# A nanobody against a protease inhibitor I42 family protein

The surface covered by this nanobody consists of several strands, a short helical patch and neighboring loops, with prolines and aromatic rings lying among arginines. It belongs to a protease inhibitor I42 family protein from Gammaproteobacteria. All structures and binding outcomes here are predicted, not measured.

Target sequence: MSSRQMPFWVLQACLVTVAACAAKKPLPPAPEPMVVSADRSGADLALVPGQELVIRLPGNPTTGYRWSSFGPTEAVLIATRPAAYERDAGTSRRVGAGGFEIWRFVATRAGTAELRFEYRRPWETGVAPIQVVRYTVSVR

Starting nanobody: EVQLQASGGGLVQAGGSLRLSCAASRSISSVFEVGWYRQAPGKQRELVASIFSNGQTLYPDSVKGRFAISRDNAENTVYLQMNSLKPEDTAVYYCNTQTFSGRNFWGQGTQVTVSS

Structure prediction before any mutation:
Amino acid sequence: MSSRQMPFWVLQACLVTVAACAAKKPLPPAPEPMVVSADRSGADLALVPGQELVIRLPGNPTTGYRWSSFGPTEAVLIATRPAAYERDAGTSRRVGAGGFEIWRFVATRAGTAELRFEYRRPWETGVAPIQVVRYTVSVR
Amino acid sequence: EVQLQASGGGLVQAGGSLRLSCAASRSISSVFEVGWYRQAPGKQRELVASIFSNGQTLYPDSVKGRFAISRDNAENTVYLQMNSLKPEDTAVYYCNTQTFSGRNFWGQGTQVTVSS
Repeated sequence: MSSRQMPFWVLQACLVTVAACAAKKPLPPAPEPMVVSADRSGADLALVPGQELVIRLPGNPTTGYRWSSFGPTEAVLIATRPAAYERDAGTSRRVGAGGFEIWRFVATRAGTAELRFEYRRPWETGVAPIQVVRYTVSVR
Repeated sequence: EVQLQASGGGLVQAGGSLRLSCAASRSISSVFEVGWYRQAPGKQRELVASIFSNGQTLYPDSVKGRFAISRDNAENTVYLQMNSLKPEDTAVYYCNTQTFSGRNFWGQGTQVTVSS
């Protein structure tokens, strides 16, 4: 009769018993936001339901160039807030320096979605974007 | 679908002021960005002011301190106040909205002419 197995078994049973009283347990903390930038283009992003996805796309809107979102291809992700432009903290001393467009989504349910962003001047029809960024998002 | 109507252009002496208006067919609080652009003959179109849905504004250095963008959500109208106008501000001015999905809608241009 080994004391090692009996104390270990008793500890596991107590943990299960405490978990069974879940009405007193706090809810799990919300998942940390996933933050990605343009250098992660082509990545597969793994999220869980309720997780925020924050995409930081470099740009300088005074040039007239803008990011456009194409997708998500499925309602697995929903845009949560207006995208915004934020000047980079280190760019205040550089003429013509840019910042970031911040795009925010939340994962709503399990599934896969595609996101594509194109950087272009919106009045230029028939002109290819100067940059393309894409992600595959899997929510489990 | 957003339809935009720009107005308020005209002829003004250097150092003068004009106020442009951009009336929208639906709530401007529901779009990502409303912007003013200008294009002079033979030049590329350029941004002169933006206002985002969160109230943030943005100006290129060429107009910063002289131009001010604002909005009136009750009237679904965005304004561009242009002060201390210079001959180089002469252009056709266009208003634009960008939705959260990245779609863009353009108004008709309004001519601003600044004489020396």

Numbering runs sequentially along each chain, without an antibody scheme. Initially, the binder's first recognition loop, CDR1, meets target Arg66 and the stretch from Pro82 to Ala84. CDR2 covers target Pro61 and Tyr85, CDR3 reaches target Trp67, Pro82 and Pro122, and the framework rests against target Trp123.

Every swap alters the binder. Each candidate is built on and compared with the template, the best design so far, and its swaps are carried forward only if it improves on that template.

## The loops around target Pro82 and Tyr85

Phe100Leu + Ser101Asn, in CDR3, comes out ahead in the prediction and becomes the template. Leu100 lies against target Pro82 as phenylalanine did, so that contact needs no aromatic ring. Asn101 keeps a faint contact with target Ser69 and also grazes Trp103. Neither swap can be credited alone.

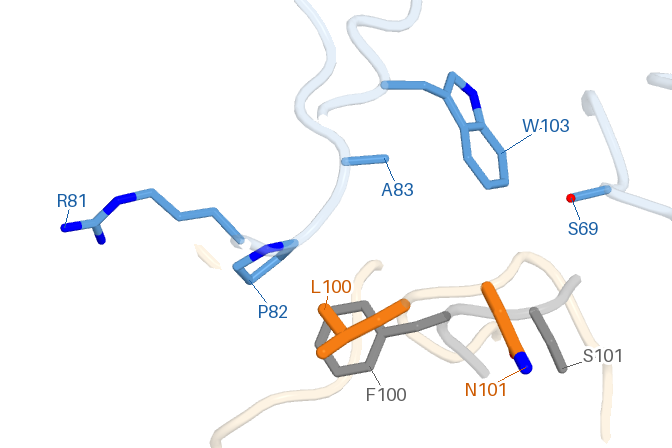
Phe100Leu + Ser101Asn near target Ser69, Pro82 and Trp103, with old side chains gray, new ones orange and target residues blue. Each close-up shows one of several predicted models, with close polar atoms joined by dashes; the text goes by what most predictions agree on, which may be fewer bonds.

Phe32Leu + Asn54His is far inferior by the score. In the template, Phe32 of CDR1 covers target Ala83 and Ala84, while Asn54 of CDR2 has no stable partner. The candidate cannot be placed reliably, leaving open whether the smaller leucine or the bulkier histidine is responsible.

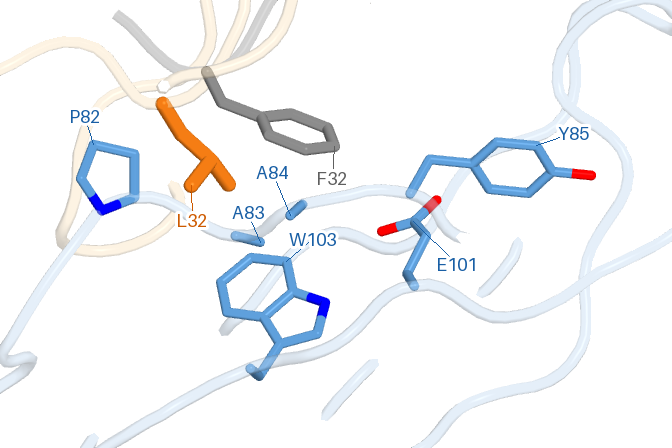
Phe32Leu beside target Pro82, Ala83 and Ala84.

With Phe52Met + Gly102Leu, the design comes out far behind in the prediction and has no dependable binding mode. CDR2 gives up the ring that meets target Tyr85. CDR3 gains bulk where glycine skims target Ser68, Ser69 and Trp103, possibly crowding them.

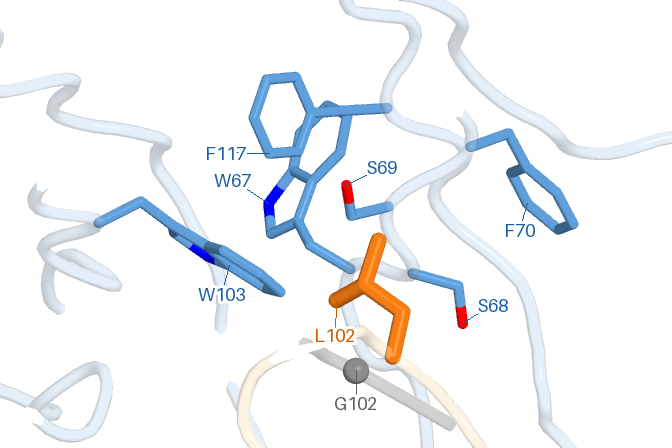
Gly102Leu laid onto the template's pose, near target Ser68, Ser69 and Trp103.

The CDR2 pair Thr57Asp + Leu58Tyr is inferior by the score. The template's Thr57 makes a backbone hydrogen bond to target Arg87, and Leu58 lies against target Pro61 and Tyr85. An acid near arginine might seem attractive, but the candidate's placement is too uncertain to show any pairing.

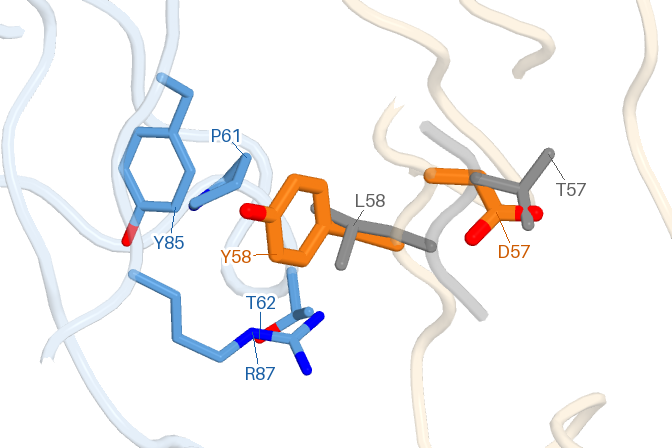
Thr57Asp + Leu58Tyr with target Pro61, Tyr85 and Arg87.

Gln56Ile + Asn101Ser comes out about level in the prediction and is not kept. In CDR2, Ile56 settles against target Tyr85, which glutamine only brushed, while Ser101 grazes target Ser69. Binder Phe32 and Asn54 gain contacts with target Glu101 and Tyr85 respectively, but binder Ser53 loses its packing against Pro82.

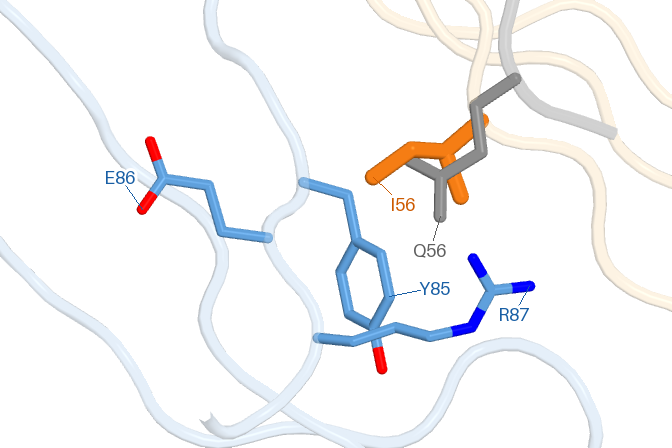
Gln56Ile alongside target Tyr85, Glu86 and Arg87.

## Target Arg66 and the neighboring rings

By the score, Glu33Lys + Phe52Tyr is far inferior. Glu33 of CDR1 forms a salt bridge with target Arg66, so lysine would bring like charges together. Tyrosine adds a hydroxyl to the ring facing target Tyr85. Either could be disruptive, and no trustworthy complex emerges to distinguish them.

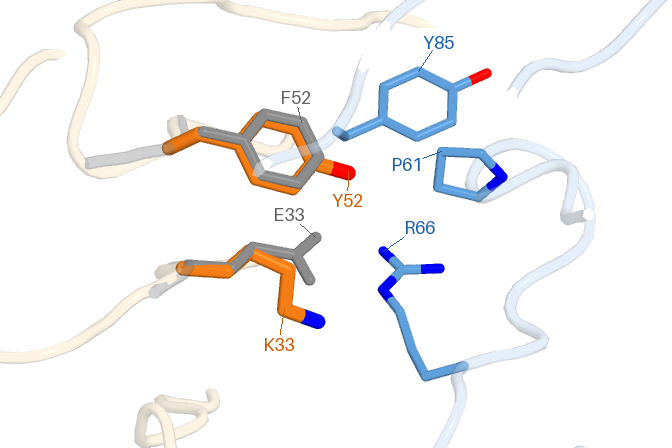
Glu33Lys + Phe52Tyr laid onto the template's pose, with target Pro61, Arg66 and Tyr85.

Leu58Tyr + Asn101Gln comes out behind in the prediction. Tyr58 retains leucine's contacts with target Pro61 and Tyr85, and Gln101 still grazes target Ser69, though no longer Trp103. These contacts explain little, but a second setback involving Tyr58 casts suspicion on the larger side chain.

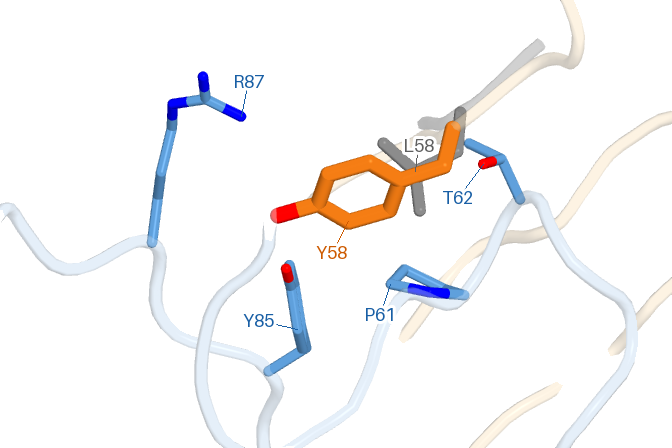
Leu58Tyr beside target Pro61 and Tyr85.

Glu33Met + Gln56Ile is far superior by the score and becomes the template. Met33 trades the salt bridge for packing against target Arg66, and Ile56 again turns a glancing contact with target Tyr85 into a close one. Binder Phe52 now reaches Arg66 too, while binder Ser53 gains hydrogen bonds to the backbone of target Pro82 and Ala83.

Arginine offers a hydrocarbon stem and a flat face as well as a charge, and flexible methionine may exploit these. The earlier level result with Ile56 points toward Met33 or the combination, although neither swap is tested alone.

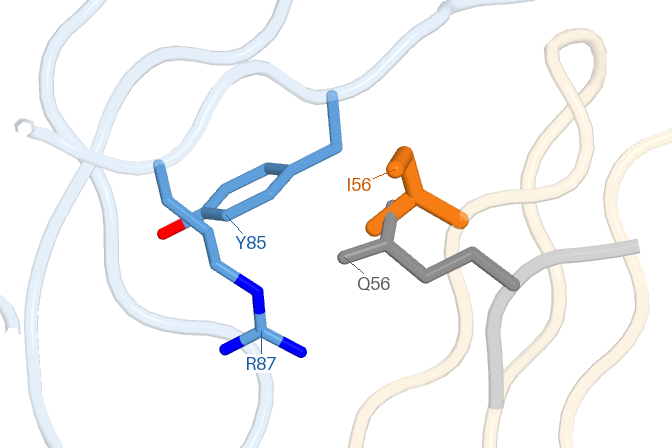
Gln56Ile with target Tyr85 and Arg87.

In CDR3, Gln98Met + Asn104Val falls far behind in the prediction. Met98 still rests on target Trp103 but lacks glutamine's hydrogen bonds to target Arg66 and the Trp67 backbone. Val104 loses asparagine's bond to target Ser68 and most of its contact with Pro122, and binder Leu47 leaves target Pro61. The missing polar links plausibly account for the decline.

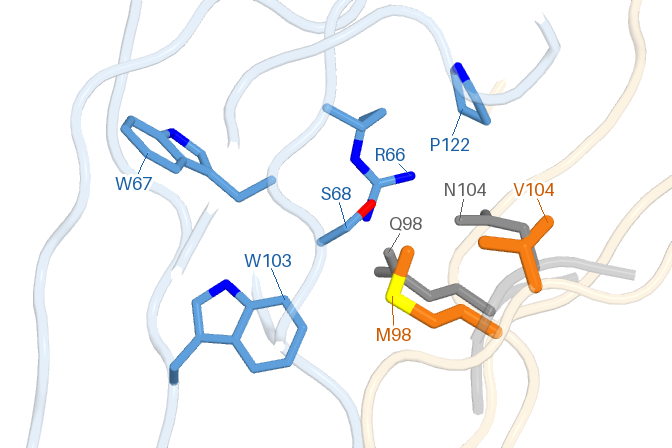
Gln98Met + Asn104Val among target Arg66, Trp67, Ser68, Trp103 and Pro122.

## The target backbone from Pro82 to Tyr85

Asn54Val + Asn101Leu proves far inferior by the score, with no reliable placement. In the template, Asn54 sits against target Ala84 and hydrogen-bonds to the Tyr85 backbone, a bond valine's side chain cannot make. Asn101 merely brushes target Ser69, making position 54 the likelier cause.

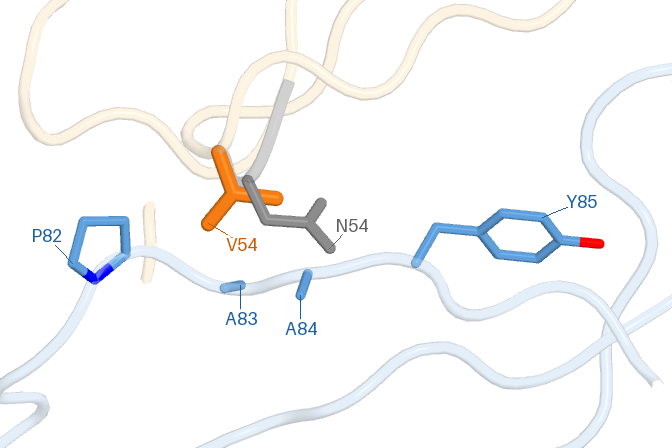
Asn54Val near target Ala84 and Tyr85.

The prediction puts Ser53Leu + Tyr59His, both in CDR2, far behind. Ser53 nestles against target Pro82, bonds to the backbone of Pro82 and Ala83, and pairs its own backbone with Ala83. Binder Tyr59 scarcely reaches target Thr62. The candidate's arrangement is unresolved, but replacing a small hydroxyl group with leucine could undo that close fit.

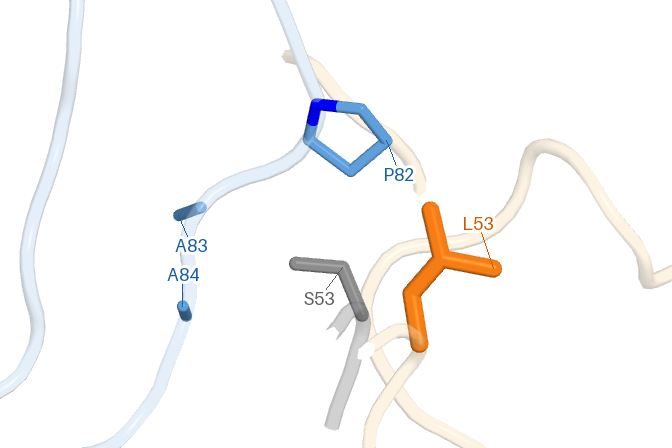
Ser53Leu beside target Pro82, Ala83 and Ala84.

Phe52Leu + Leu100Ser is greatly inferior by the score and yields no convincing complex. The template's Phe52 spans target Pro61, Arg66, Ala84 and Tyr85, while Leu100 covers target Arg81 and Pro82. Both swaps remove nonpolar surface, probably leaving these patches poorly filled.

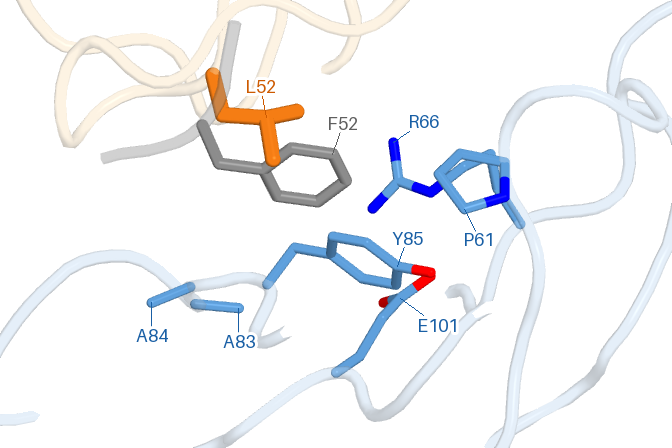
Phe52Leu among target Pro61, Arg66, Ala84 and Tyr85.

The CDR1 pair Phe32Ile + Val34Ala comes out ahead in the prediction and is carried forward. Ile32 gives up phenylalanine's contact with target Pro82, and position 34 has no lasting target contact before or after. Binder Ser29 and Met33 now meet Pro82, while binder Asn104 stops packing against target Pro122. The benefit may be indirect, arising from a resettled loop.

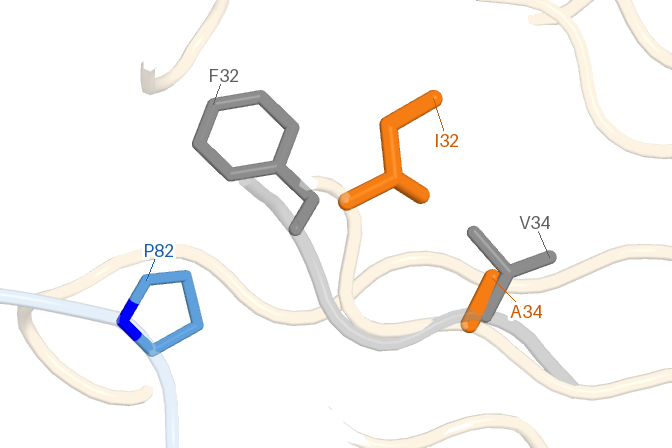
Phe32Ile + Val34Ala with target Pro82.

For Ser53Asn + Asn54Gly, the result is far inferior by the score. Asn53 still touches target Pro82 but loses serine's backbone bonds, and Gly54 lets go of target Ala84 and Tyr85. Packing shifts elsewhere: binder Ile32 gains target Ala83 and Trp103, while binder Ser29 and Met33 leave Pro82. The new packing apparently cannot replace what is lost.

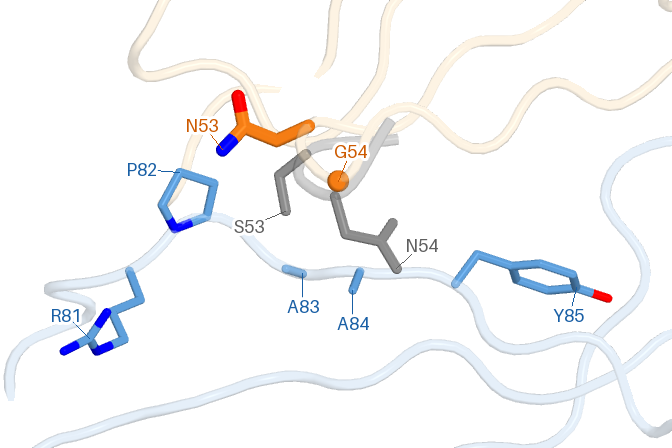
Ser53Asn + Asn54Gly along target Arg81 to Tyr85.

Ser53Val + Ile56Trp lands far behind in the prediction. Valine lacks the hydroxyl that bonds to target Pro82 and Ala83, and tryptophan is much larger than the isoleucine resting on target Tyr85. With the candidate's placement uncertain, either could be the cause.

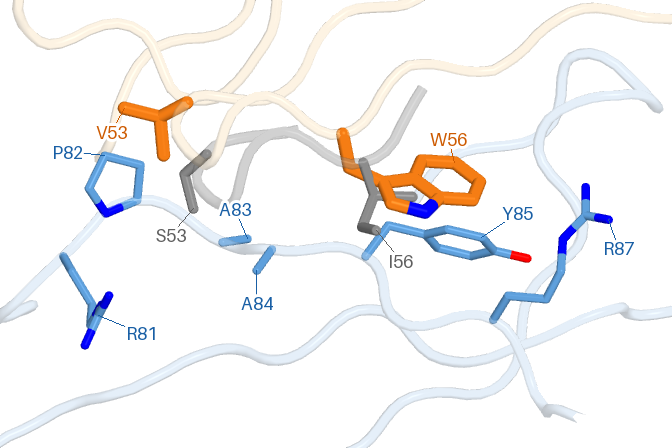
Ser53Val + Ile56Trp near target Pro82, Ala83 and Tyr85.

## The target strand from Arg66 to Ser68

Leu58Ile + Gln98Glu is about equal by the score, so the template stands. Ile58 covers target Pro61 and Tyr85 as leucine does. Glu98 forms a salt bridge with target Arg66 in place of glutamine's hydrogen bonds and its contact with target Trp103, which may be an even exchange.

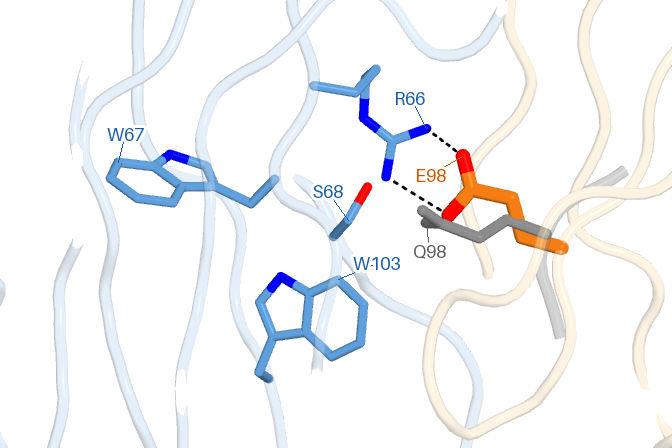
Gln98Glu with target Arg66, Trp67 and Trp103.

Tyr59Trp + Asn104Lys comes out far behind in the prediction, without a well-defined complex. Tryptophan enlarges a residue that only skims target Thr62. Lysine replaces the amide bonded to target Ser68 and may bring positive charge too near the target's arginines.

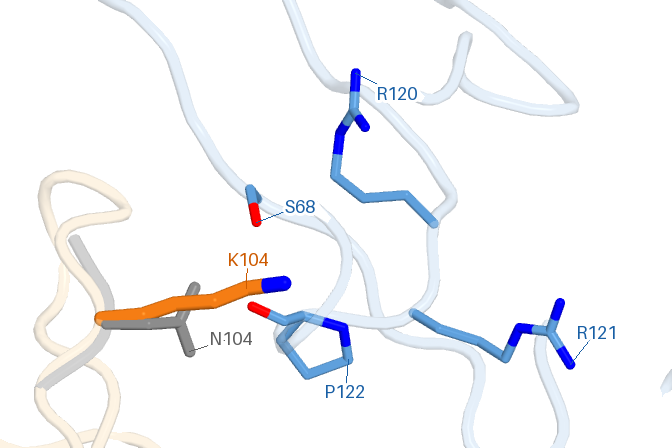
Asn104Lys laid onto the template's pose, near target Ser68, Arg120, Arg121 and Pro122.

## The whole interface

The best design carries Phe32Ile + Glu33Met + Val34Ala + Gln56Ile + Phe100Leu + Ser101Asn. It is far superior to the starting nanobody by the score, and its interface is predicted with confidence.

Final nanobody: EVQLQASGGGLVQAGGSLRLSCAASRSISSVIMAGWYRQAPGKQRELVASIFSNGITLYPDSVKGRFAISRDNAENTVYLQMNSLKPEDTAVYYCNTQTLNGRNFWGQGTQVTVSS

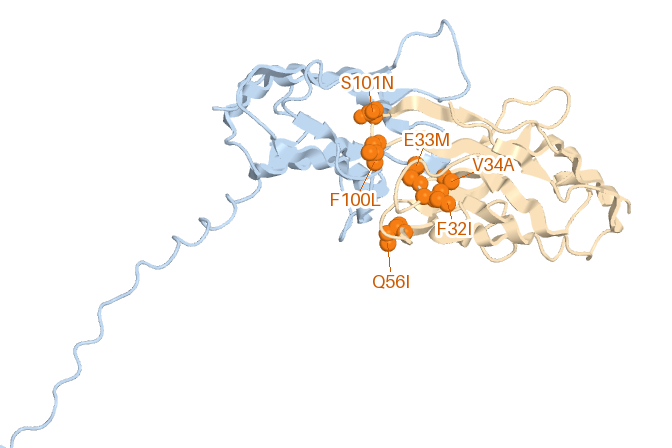
The final complex, with the target pale blue, the binder pale orange and side chains that differ from the start as orange spheres.

The predictions favor a binder that combines nonpolar packing with well-placed hydrogen bonds. CDR2 carries much of the interface: aromatic Phe52 and aliphatic residues at 56 and 58 cover the patch around target Pro61 and Tyr85, while small, polar Ser53 and Asn54 engage the target backbone. Methionine at binder position 33 suits target Arg66, and leucine at 100 suits target Pro82. CDR3 fares best with hydrogen-bonding side chains at 98 and 104, and CDR1 with the smaller pair at 32 and 34. Framework Tyr37, Arg45 and Trp106 meet target Trp123, although their importance is untested.

Because the swaps come in pairs, individual cautions remain inferences. The predictions disfavor candidates that replace binder Phe52, enlarge Ser53, remove the amide at 54, place tyrosine at 58, make 98 and 104 nonpolar, or put lysine at 33 or 104 against this arginine-rich surface.